# Designing a minibinder against an SRPBCC family protein

The target was an SRPBCC family protein from Actinomycetes, shown here as a sequence that may be only one of its domains. Proteins of this family typically fold around a deep hydrophobic pocket.

Target sequence: MRRVEDIHSRRFASNPAAVGGQLETLSQPDDDFWVTDLVPPMVLDNGLQPGSVGGHGAVRYSVIEHEPGRSVVFRFDQRTGLRGTHRFVIEQDGDDIIVRHELEAELSGAMRLLWKPLVLPIHSGVIEDIFDHLERSAGHEPNRQHPTRAPMRWIARRMAALETRG

The starting design was an 82-residue minibinder with four helices.

Starting binder sequence: DFYWFRRRFGRNMSDAERKRLYRAAIDELLDLVVRRNEDDDDDDAELLAALENSDFRDEVRYKMSQFLQMFFPDYDFSVAFR

Backbone model:
Amino acid sequence: MRRVEDIHSRRFASNPAAVGGQLETLSQPDDDFWVTDLVPPMVLDNGLQPGSVGGHGAVRYSVIEHEPGRSVVFRFDQRTGLRGTHRFVIEQDGDDIIVRHELEAELSGAMRLLWKPLVLPIHSGVIEDIFDHLERSAGHEPNRQHPTRAPMRWIARRMAALETRG
Amino acid sequence: DFYWFRRRFGRNMSDAERKRLYRAAIDELLDLVVRRNEDDDDDDAELLAALENSDFRDEVRYKMSQFLQMFFPDYDFSVAFR
């Protein structure tokens, strides 16, 4: 059984109440936190209350802890191939906020093979998209290059090439 | 770019053409996954050898189809397995 971690953070000047308010919209129809076009939106059956169940697309999990405006912790449904947790955390450091996403899990079944070449790059892209949105909401323009969406672009090019061959 | 592809992919394709495409996509993703694991300095040789087992190979293909389904929600990738 293989254990993995993936940790993302972003630091920018902001009001913690504003970013915390964005966190509280997660999974709602007006979700202003999970802003990305790489994967489906997060859907949960009871909002951010502990015990709420859902996920995004094929990735399933439930809420196990929620500190309003500050953090939410999810436990993966191990049928996803992940046994562990992921969380969003908002911290204040002076005039700056630090948003973090931490994934910590043991891989099982097919996920042991798929994680590094496929799932991890997609996951990283999603988190960086979310953090880009939060930074823009605070009035900043993210100005660093983010990890390539190479797996997604490769898939798109191959599907297009296969279609034209037919 | 990726969003555009998702919205336009498969327009005006028959079910037979879609099945062929889905099988090809799954096979190409499997090839990519194998190549990326072979290049990894992690010790995954045991996992790559496990792909010789047809049950594990089918599990991998099925899980890949679930991820493809996320990107192409209008398609039924389970057709590739029938």
């Amino acid at each position: 059984m293989r254990r993995v971690e993936d940790i993302h953070s972003r630091r920018f000047a902001s009001n913690p109440a504003a970013v915390g308010g964005q966190l509280e919209t997660l999974s709602q129809p007006d979700d202003d936190f999970w802003v990305t076009d790489l994967v489906p939106p997060m859907v949960l059956d009871n909002g951010l209350q502990p015990g709420s169940v859902g996920g995004h697309g094929a990735v399933r999990y439930s809420v196990i802890e929620h500190e309003p405006g500050r953090s939410v912790v999810f436990r993966f449904d191990q049928r996803t191939g992940l046994r562990g947790t992921h969380r969003f955390v908002i911290e204040q450091d002076g005039d700056d906020i630090i948003v973090r996403h931490e994934l910590e899990a043991e891989l099982s079944g097919a996920m042991r093979l798929l994680w590094k070449p496929l799932v991890l790059p997609i996951h990283s892209g999603v988190i960086e998209d979310i953090f880009d949105h939060l930074e823009r909401s605070a009035g900043h323009e993210p100005n660093r290059q983010h990890p390539t969406r190479a797996p997604m672009r490769w898939i798109a090019r191959r599907m297009a090439a296969l279609e034209t061959r037919g | 770019d990726f969003y555009w592809f998702r919205r336009r992919f498969g327009r005006n394709m028959s079910d037979a053409e879609r099945k062929r495409l889905y099988r090809a996509a799954i096979d190409e993703l499997l090839d990519l996954v194998v190549r990326r694991n072979e290049d990894d300095d992690d010790d995954d040789a045991e996992l790559l050898a496990a792909l010789e087992n047809s049950d594990f190979r089918d599990e991998v293909r099925y899980k890949m189809s679930q991820f493809l389904q996320m990107f192409f929600p209008d398609y039924d990738f389970s057709v590739a397995f029938r």

In the starting model, binder helices 1 and 2 lay against a target helix, where Phe5, Ala25 and Leu21 packed on Met159 and Glu28 formed a salt bridge with Arg158. Helices 2, 3 and 4 closed around the target's Leu113, with Val33, Leu47, Leu51 and Val60 all touching it. Helix 4 continued past the target's Ala110 and Leu114 until Met70 reached the loops holding Val39, Pro40, Gly57 and Ala58. Polar contacts framed this greasy core: Asp40 paired with the target's Lys116, and Lys63 hydrogen-bonded to the backbone of Arg79 and Thr80.

The structures and the verdicts on binding were all computed, and no experiment stands behind them.

Each step below tested two replacements together on the current lead, which at first was the starting design.

## Step 1: Glu28→Arg/Lys63→Phe

The replacements fell in helix 2 (Glu28→Arg) and helix 4 (Lys63→Phe). By the model, the variant was less likely to bind, and the starting design stayed the current lead. Glu28 had paired with the target's Arg158; Arg28 sat near both Arg158 and Arg165, and like charges repel, which probably hurt. Phe63 still packed on the target's Ala110 and Leu114 but lost the hydrogen bonds Lys63 had made to the backbone of Arg79 and Thr80. The pair does not show which change cost more.

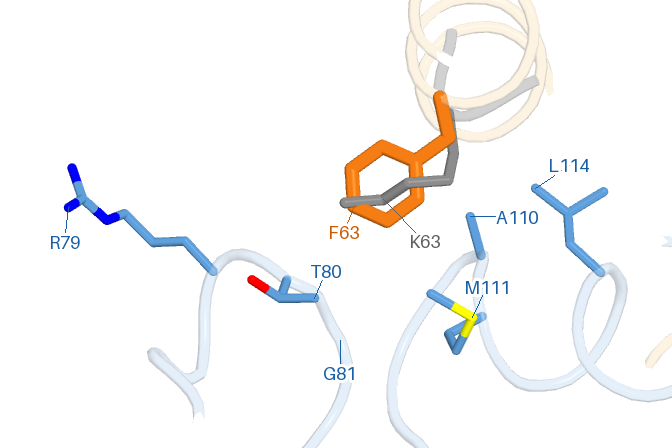
Close-up of Lys63→Phe with the old side chain in gray, the new one in orange and target residues, including Thr80, Ala110 and Leu114, in blue. Here and below, any dashes link polar atoms that lie close in one sampled model; the discussion ignores those that don't recur across predictions.

## Step 2: Ala24→Tyr/Asp40→Gln

Ala24 sat in helix 2 and Asp40 in the loop after it. The predicted binding was about the same, so the lead was kept. Tyr24 packed on the target's Leu162, just as Ala24 had. Gln40 exchanged the salt bridge with the target's Lys116 for a hydrogen bond to the same residue, so a polar partner remained, which may be why little changed.

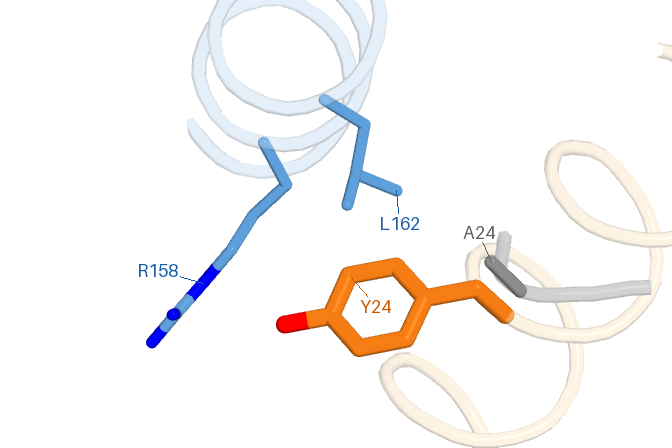
Close-up of Ala24→Tyr with target residues Arg158 and Leu162.

## Step 3: Leu32→Tyr/Met64→Leu

One replacement was in helix 2, the other in helix 4. Together they were predicted to improve binding, and both were carried forward in a new current lead. Leu32 had packed only on the target's Trp154. Tyr32 kept that contact, added packing on Pro117 and hydrogen-bonded to the Pro117 backbone. Leu64 packed on the target's Leu114 as Met64 had. A ring with a polar hydroxyl could plausibly use both kinds of contact, but the test did not separate the two changes.

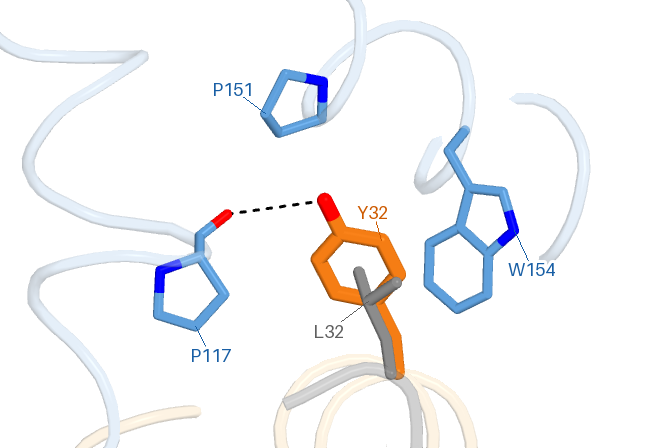
Close-up of Leu32→Tyr with target residues Pro117, Pro151 and Trp154.

## Step 4: Arg36→Trp/Asp44→Tyr

Arg36 lay in helix 2 and Asp44 in the loop before helix 3. The modelled interface came out level with the current lead, which did not change. Trp36 packed on the target's Pro117, as Arg36 had. Asp44 had no steady partner in the lead, whereas Tyr44 packed on the target's Leu113 and Pro117. Nearby, however, Asn37 lost its packing on Leu113 and its hydrogen bond to that residue's backbone, so gain and loss may have cancelled.

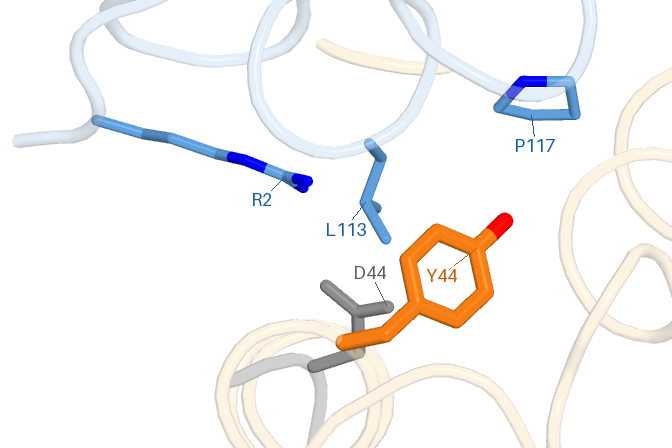
Close-up of Asp44→Tyr with target residues Arg2, Leu113 and Pro117.

## Step 5: Tyr32→Arg/Phe71→Met

This step revisited position 32 and changed Phe71, near the end of helix 4. No real difference in binding was predicted, and the lead stood. Arg32 kept the packing on the target's Trp154 but lost both contacts with Pro117. Met71 touched the same three target residues as Phe71: Ile122, Met152 and Ile155. Methionine is also hydrophobic, which probably explains the easy exchange at 71.

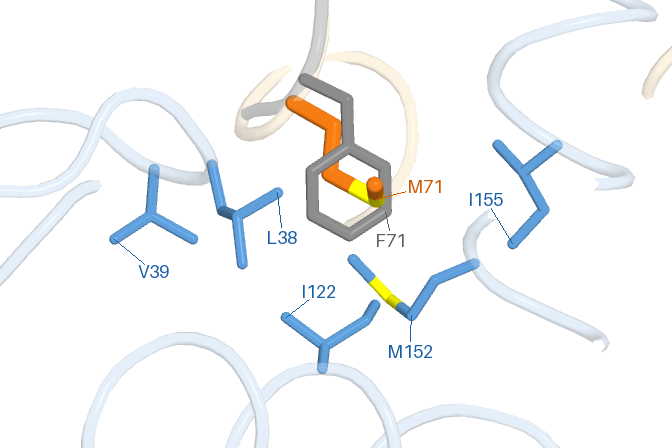
Close-up of Phe71→Met with target residues including Ile122, Met152 and Ile155.

## Step 6: Leu51→Phe/Tyr75→Lys

Leu51 was in helix 3 and Tyr75 in the tail after helix 4. The model rated the variant and the current lead about equally, and the lead was retained. Phe51 packed on the target's Leu113, as Leu51 had. Tyr75 had packed on the target's Met159, and Lys75 found no steady partner. That tail contact was apparently worth little.

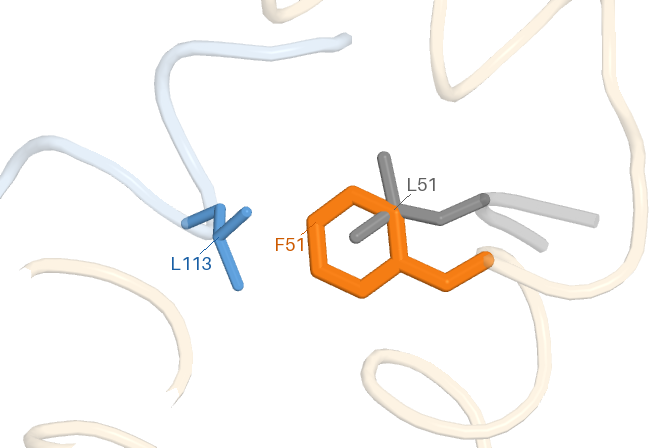
Close-up of Leu51→Phe with target residue Leu113.

## Step 7: Lys63→Gln/Gln66→Lys

Both positions were in helix 4. Predicted binding held steady, and the current lead remained. Gln63 packed only on the target's Ala110, losing Leu114 and the backbone hydrogen bonds to Arg79 and Thr80. Lys66 settled on the target's Ala58, which Gln66 had only grazed. Phe67 gained Ile122 but lost Met111 and Val119. The new contact at 66 may have offset the losses at 63.

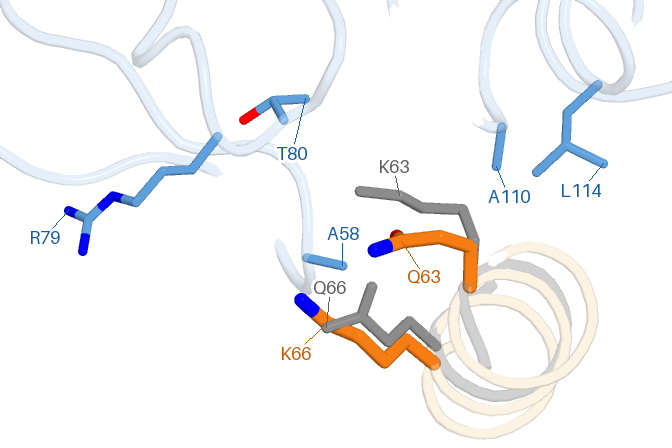
Close-up of Lys63→Gln and Gln66→Lys with target residues including Ala58, Arg79, Thr80 and Ala110.

## Step 8: Glu28→Tyr/Leu29→Trp

These neighbors sat in helix 2. The variant was predicted to bind about as well as the current lead, which was kept. Tyr28 gave up the salt bridge with the target's Arg158 and made only slight contact with Trp154. Trp29 packed on the target's Leu118 and Ile155, just as Leu29 had. Unlike the arginine of step 1, tyrosine brought no positive charge toward Arg158, which may be why this loss was tolerated.

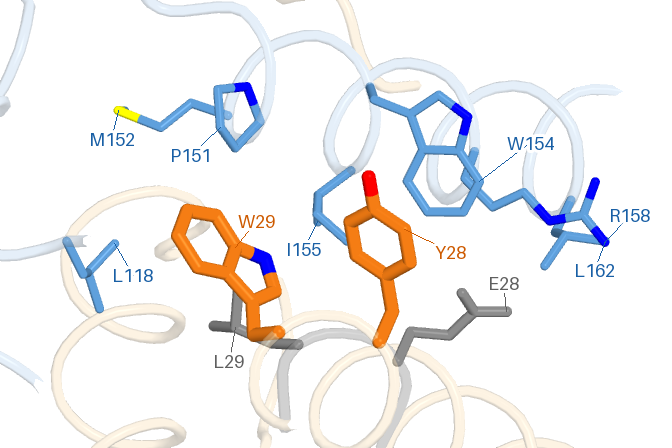
Close-up of Glu28→Tyr and Leu29→Trp with target residues including Leu118, Trp154, Ile155 and Arg158.

## Step 9: Asp43→Glu/Met70→Lys

Asp43 was in the loop between helices 2 and 3, Met70 near the end of helix 4. The modelled interface deteriorated, and the lead was unchanged. Met70 had packed on the target's Val39, Pro40, Gly57 and Ala58; Lys70 kept only the last two. Glu43 lost the salt bridge Asp43 had made with the target's Arg2. A charged group is a poor match for such a largely nonpolar patch, a likely though unisolated cause.

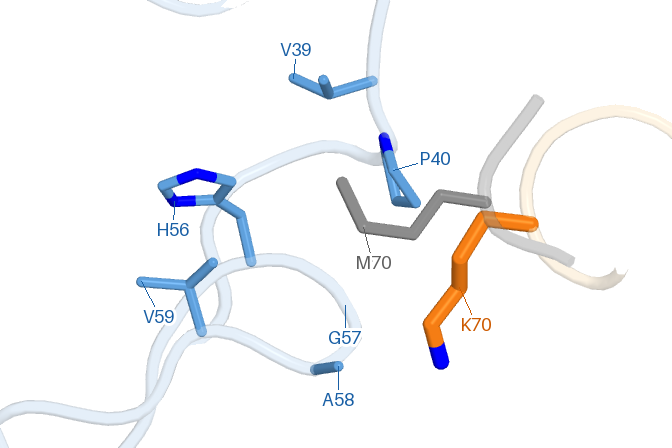
Close-up of Met70→Lys with target residues including Val39, Pro40, Gly57 and Ala58.

## Step 10: Trp4→Arg/Phe71→Leu

Trp4 belonged to helix 1 and Phe71 to helix 4. The variant was more likely to bind, by the model, so both replacements entered a new current lead. At the changed sites contacts actually shrank: Arg4 lost Trp4's packing on the target's Ala156, and Leu71 kept Ile122 and Met152 but not Ile155. Elsewhere, Tyr3 gained a hydrogen bond to the target's Arg149, Arg6 one to the backbone of Asp37, and the backbone of Gly10 one to Glu163. Whether these account for the improvement is unclear.

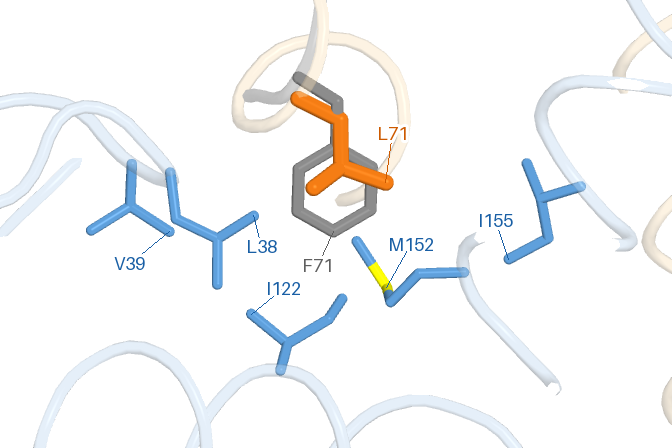
Close-up of Phe71→Leu with target residues including Ile122, Met152 and Ile155.

## Step 11: Arg6→Gln/Glu17→Arg

Arg6 lay in helix 1 and Glu17 in helix 2. There was no clear shift in predicted binding, and the lead continued. Gln6 lost the hydrogen bond to the backbone of the target's Asp37, and Tyr3 lost its bond to Arg149. Arg17, replacing a residue with no steady contact, hydrogen-bonded to the backbone of the target's Glu163 and packed on Gly166. These changes may have balanced out.

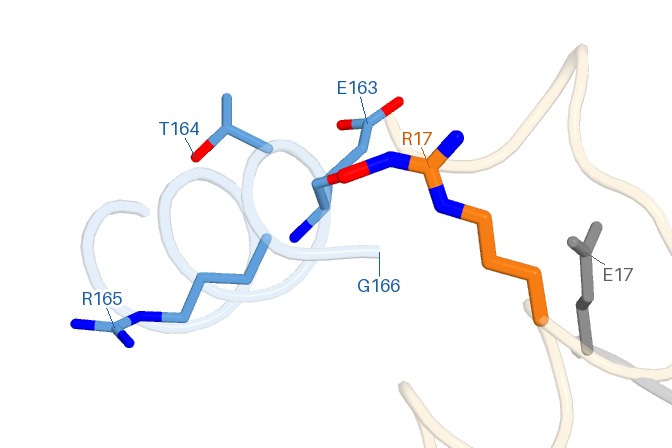
Close-up of Glu17→Arg with target residues Glu163, Thr164, Arg165 and Gly166.

## Step 12: Asp43→Glu/Asn53→Asp

Both residues were in loops. The model saw the variant as equivalent to the current lead, which stayed in place. Neither position had a steady target contact before or after, a simple reason for the flat result, although Tyr3 lost its hydrogen bond to the target's Arg149.

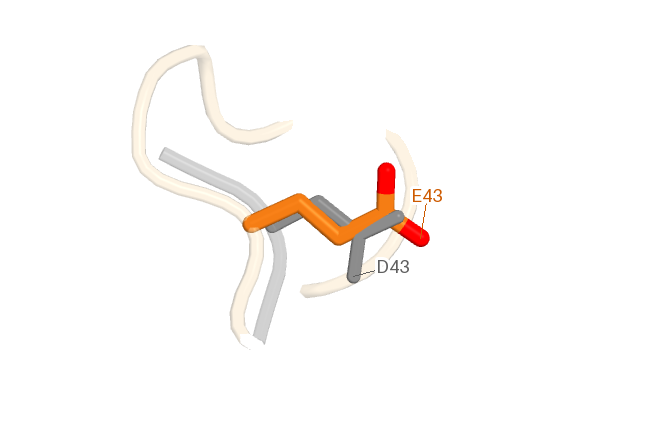
Close-up of Asp43→Glu, with no target residue close enough to be drawn.

## Step 13: Phe9→Arg/Ala24→Glu

Phe9 was in the loop after helix 1, Ala24 in helix 2. Predicted binding was again much the same, and the lead was not replaced. Phe9 had packed on the target's Met159; Arg9 packed instead on Glu163, whose opposite charge suits arginine. Glu24 still packed on Leu162. Met13 and the Gly10 backbone both lost their contacts with Glu163.

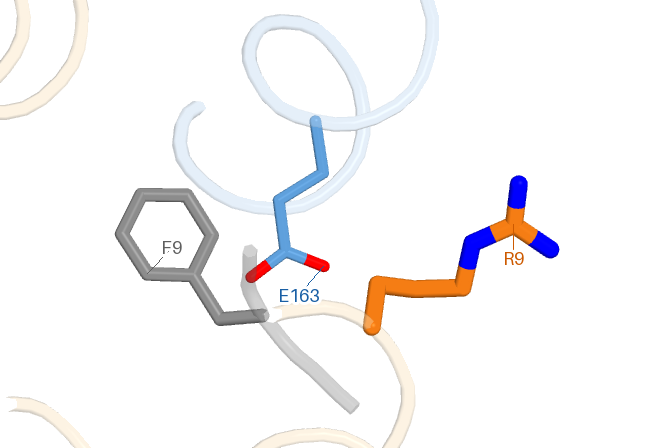
Close-up of Phe9→Arg with target residue Glu163, the old binder laid onto the new pose.

## Step 14: Arg6→Gln/Phe67→Val

The changes were in helices 1 and 4. The modelled interface neither improved nor weakened appreciably, and the current lead was kept. Phe67 had packed on five target residues: Val59, Met111, Leu114, Leu118 and Val119. The smaller Val67 kept only Leu118, while Gln6 merely brushed Asp37 and Leu38. Val33 gained packing on Leu118, but the contacts do not explain why so large a loss went unpunished.

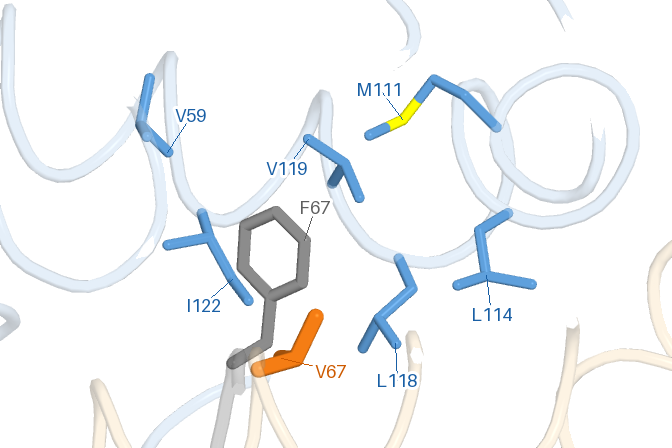
Close-up of Phe67→Val with target residues including Val59, Met111, Leu114, Leu118 and Val119.

## Step 15: Tyr3→His/Arg8→Met

Both replacements were in helix 1. They left predicted binding roughly where it was, and the lead with it. His3 lost Tyr3's packing on the target's Asp37 and its hydrogen bond to Arg149. Met8, like Arg8, only skimmed Glu163. The contacts of Tyr3 seem to have been dispensable here.

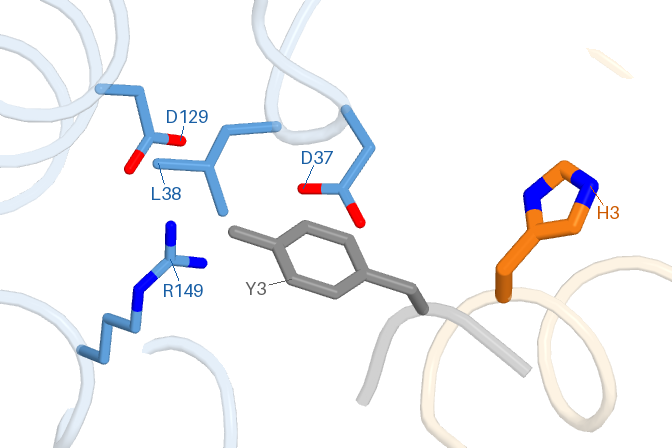
Close-up of Tyr3→His with target residues including Asp37 and Arg149.

## Step 16: Phe5→Leu/Leu64→Tyr

Phe5 sat in helix 1 and Leu64 in helix 4. The pair was predicted to impair binding severely, and the lead was retained. Leu5 kept the target's Ala156 and Ala160 but lost Met159. Tyr64 held Leu114 and added Leu118, yet Tyr32 lost its hydrogen bond to the Pro117 backbone and Phe67 its packing on Leu114. A likely reason is size, with too little side chain at 5, too much at 64, or both.

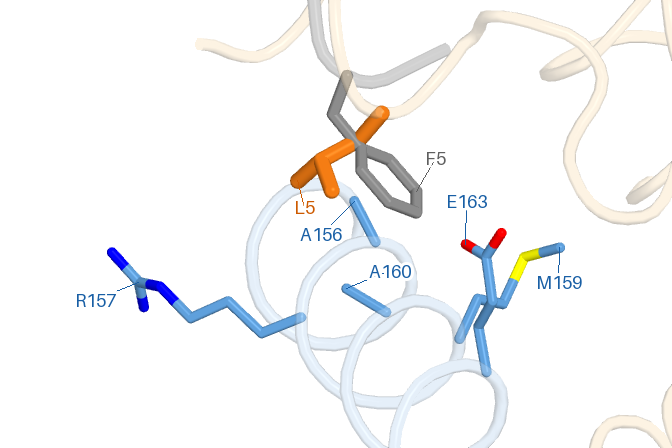
Close-up of Phe5→Leu with target residues including Ala156, Met159 and Ala160.

## Step 17: Tyr32→Leu/Leu64→Ile

Positions 32 and 64 were changed together once more. The variant was about as likely to bind as the current lead, by the model, and the lead stood. Leu32 kept the target's Trp154 but lost the packing and hydrogen bond at Pro117. Ile64 still packed on Leu114, being close to leucine in size and polarity. The contacts at Pro117 were thus not clearly essential.

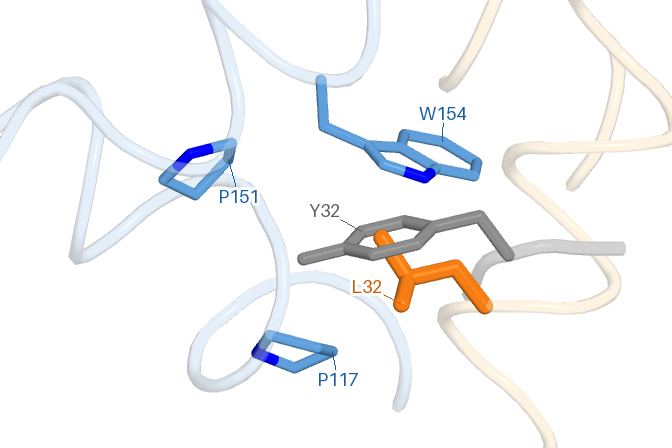
Close-up of Tyr32→Leu with target residues Pro117, Pro151 and Trp154.

## Step 18: Arg6→Lys/Met70→Val

The replacements lay in helices 1 and 4. Binding was predicted to be worse, and the lead was not displaced. Val70 kept the target's Val39, Gly57 and Ala58 but lost Pro40; Lys6 only grazed Asp37 and Leu38. Since Arg6 had twice given up its hydrogen bond without a predicted penalty, the shorter side chain at 70 is the likelier culprit, though not a proven one.

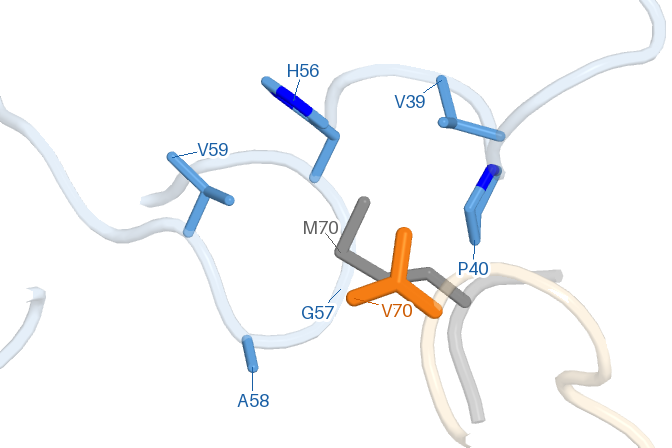
Close-up of Met70→Val with target residues including Val39, Pro40, Gly57 and Ala58.

## The overall best design

The best design was the lead from step 10, which carried Trp4→Arg, Leu32→Tyr, Met64→Leu and Phe71→Leu. It was predicted to be far more likely to bind than the starting design.

Final binder sequence: DFYRFRRRFGRNMSDAERKRLYRAAIDELLDYVVRRNEDDDDDDAELLAALENSDFRDEVRYKLSQFLQMLFPDYDFSVAFR

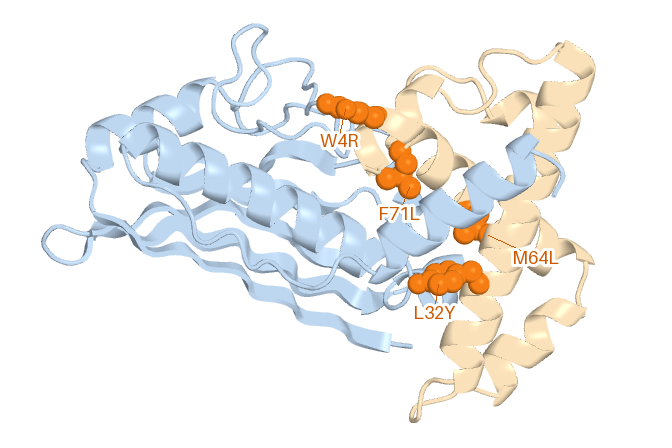
The whole final complex, with the target in pale blue, the binder in pale orange and the side chains that differ from the start as orange spheres.

## What this target wants from a binder

The predictions favored a hydrophobic face with well-fitted side chains. Position 70 gave the most consistent signal: methionine spanned the target's Val39, Pro40, Gly57 and Ala58, and both pairs that replaced it, with lysine or valine, fared worse. Phenylalanine at 5, against Ala156, Met159 and Ala160, also looked worth keeping, though its only test was coupled to a change at 64. At 64, leucine or isoleucine suited Leu114, while tyrosine appeared only in the pair that fared far worse. At 71, methionine matched phenylalanine, and leucine was part of an improvement.

Polar contacts mattered less uniformly. Near Arg158, glutamate or tyrosine was acceptable at 28, but arginine was best avoided. Lysine at 63 reached backbone on the target, yet glutamine passed without a predicted loss. Tyrosine at 32 arrived with an improvement, but leucine and arginine later did about as well in their pairs. Positions 3, 6 and 43 looked tolerant, and even 67 accepted valine.

The predictions therefore favored protecting Met70 and Phe5 first, keeping 64 aliphatic, and keeping positive charge away from Arg158. Because every test changed two residues, these remain leanings, not rules.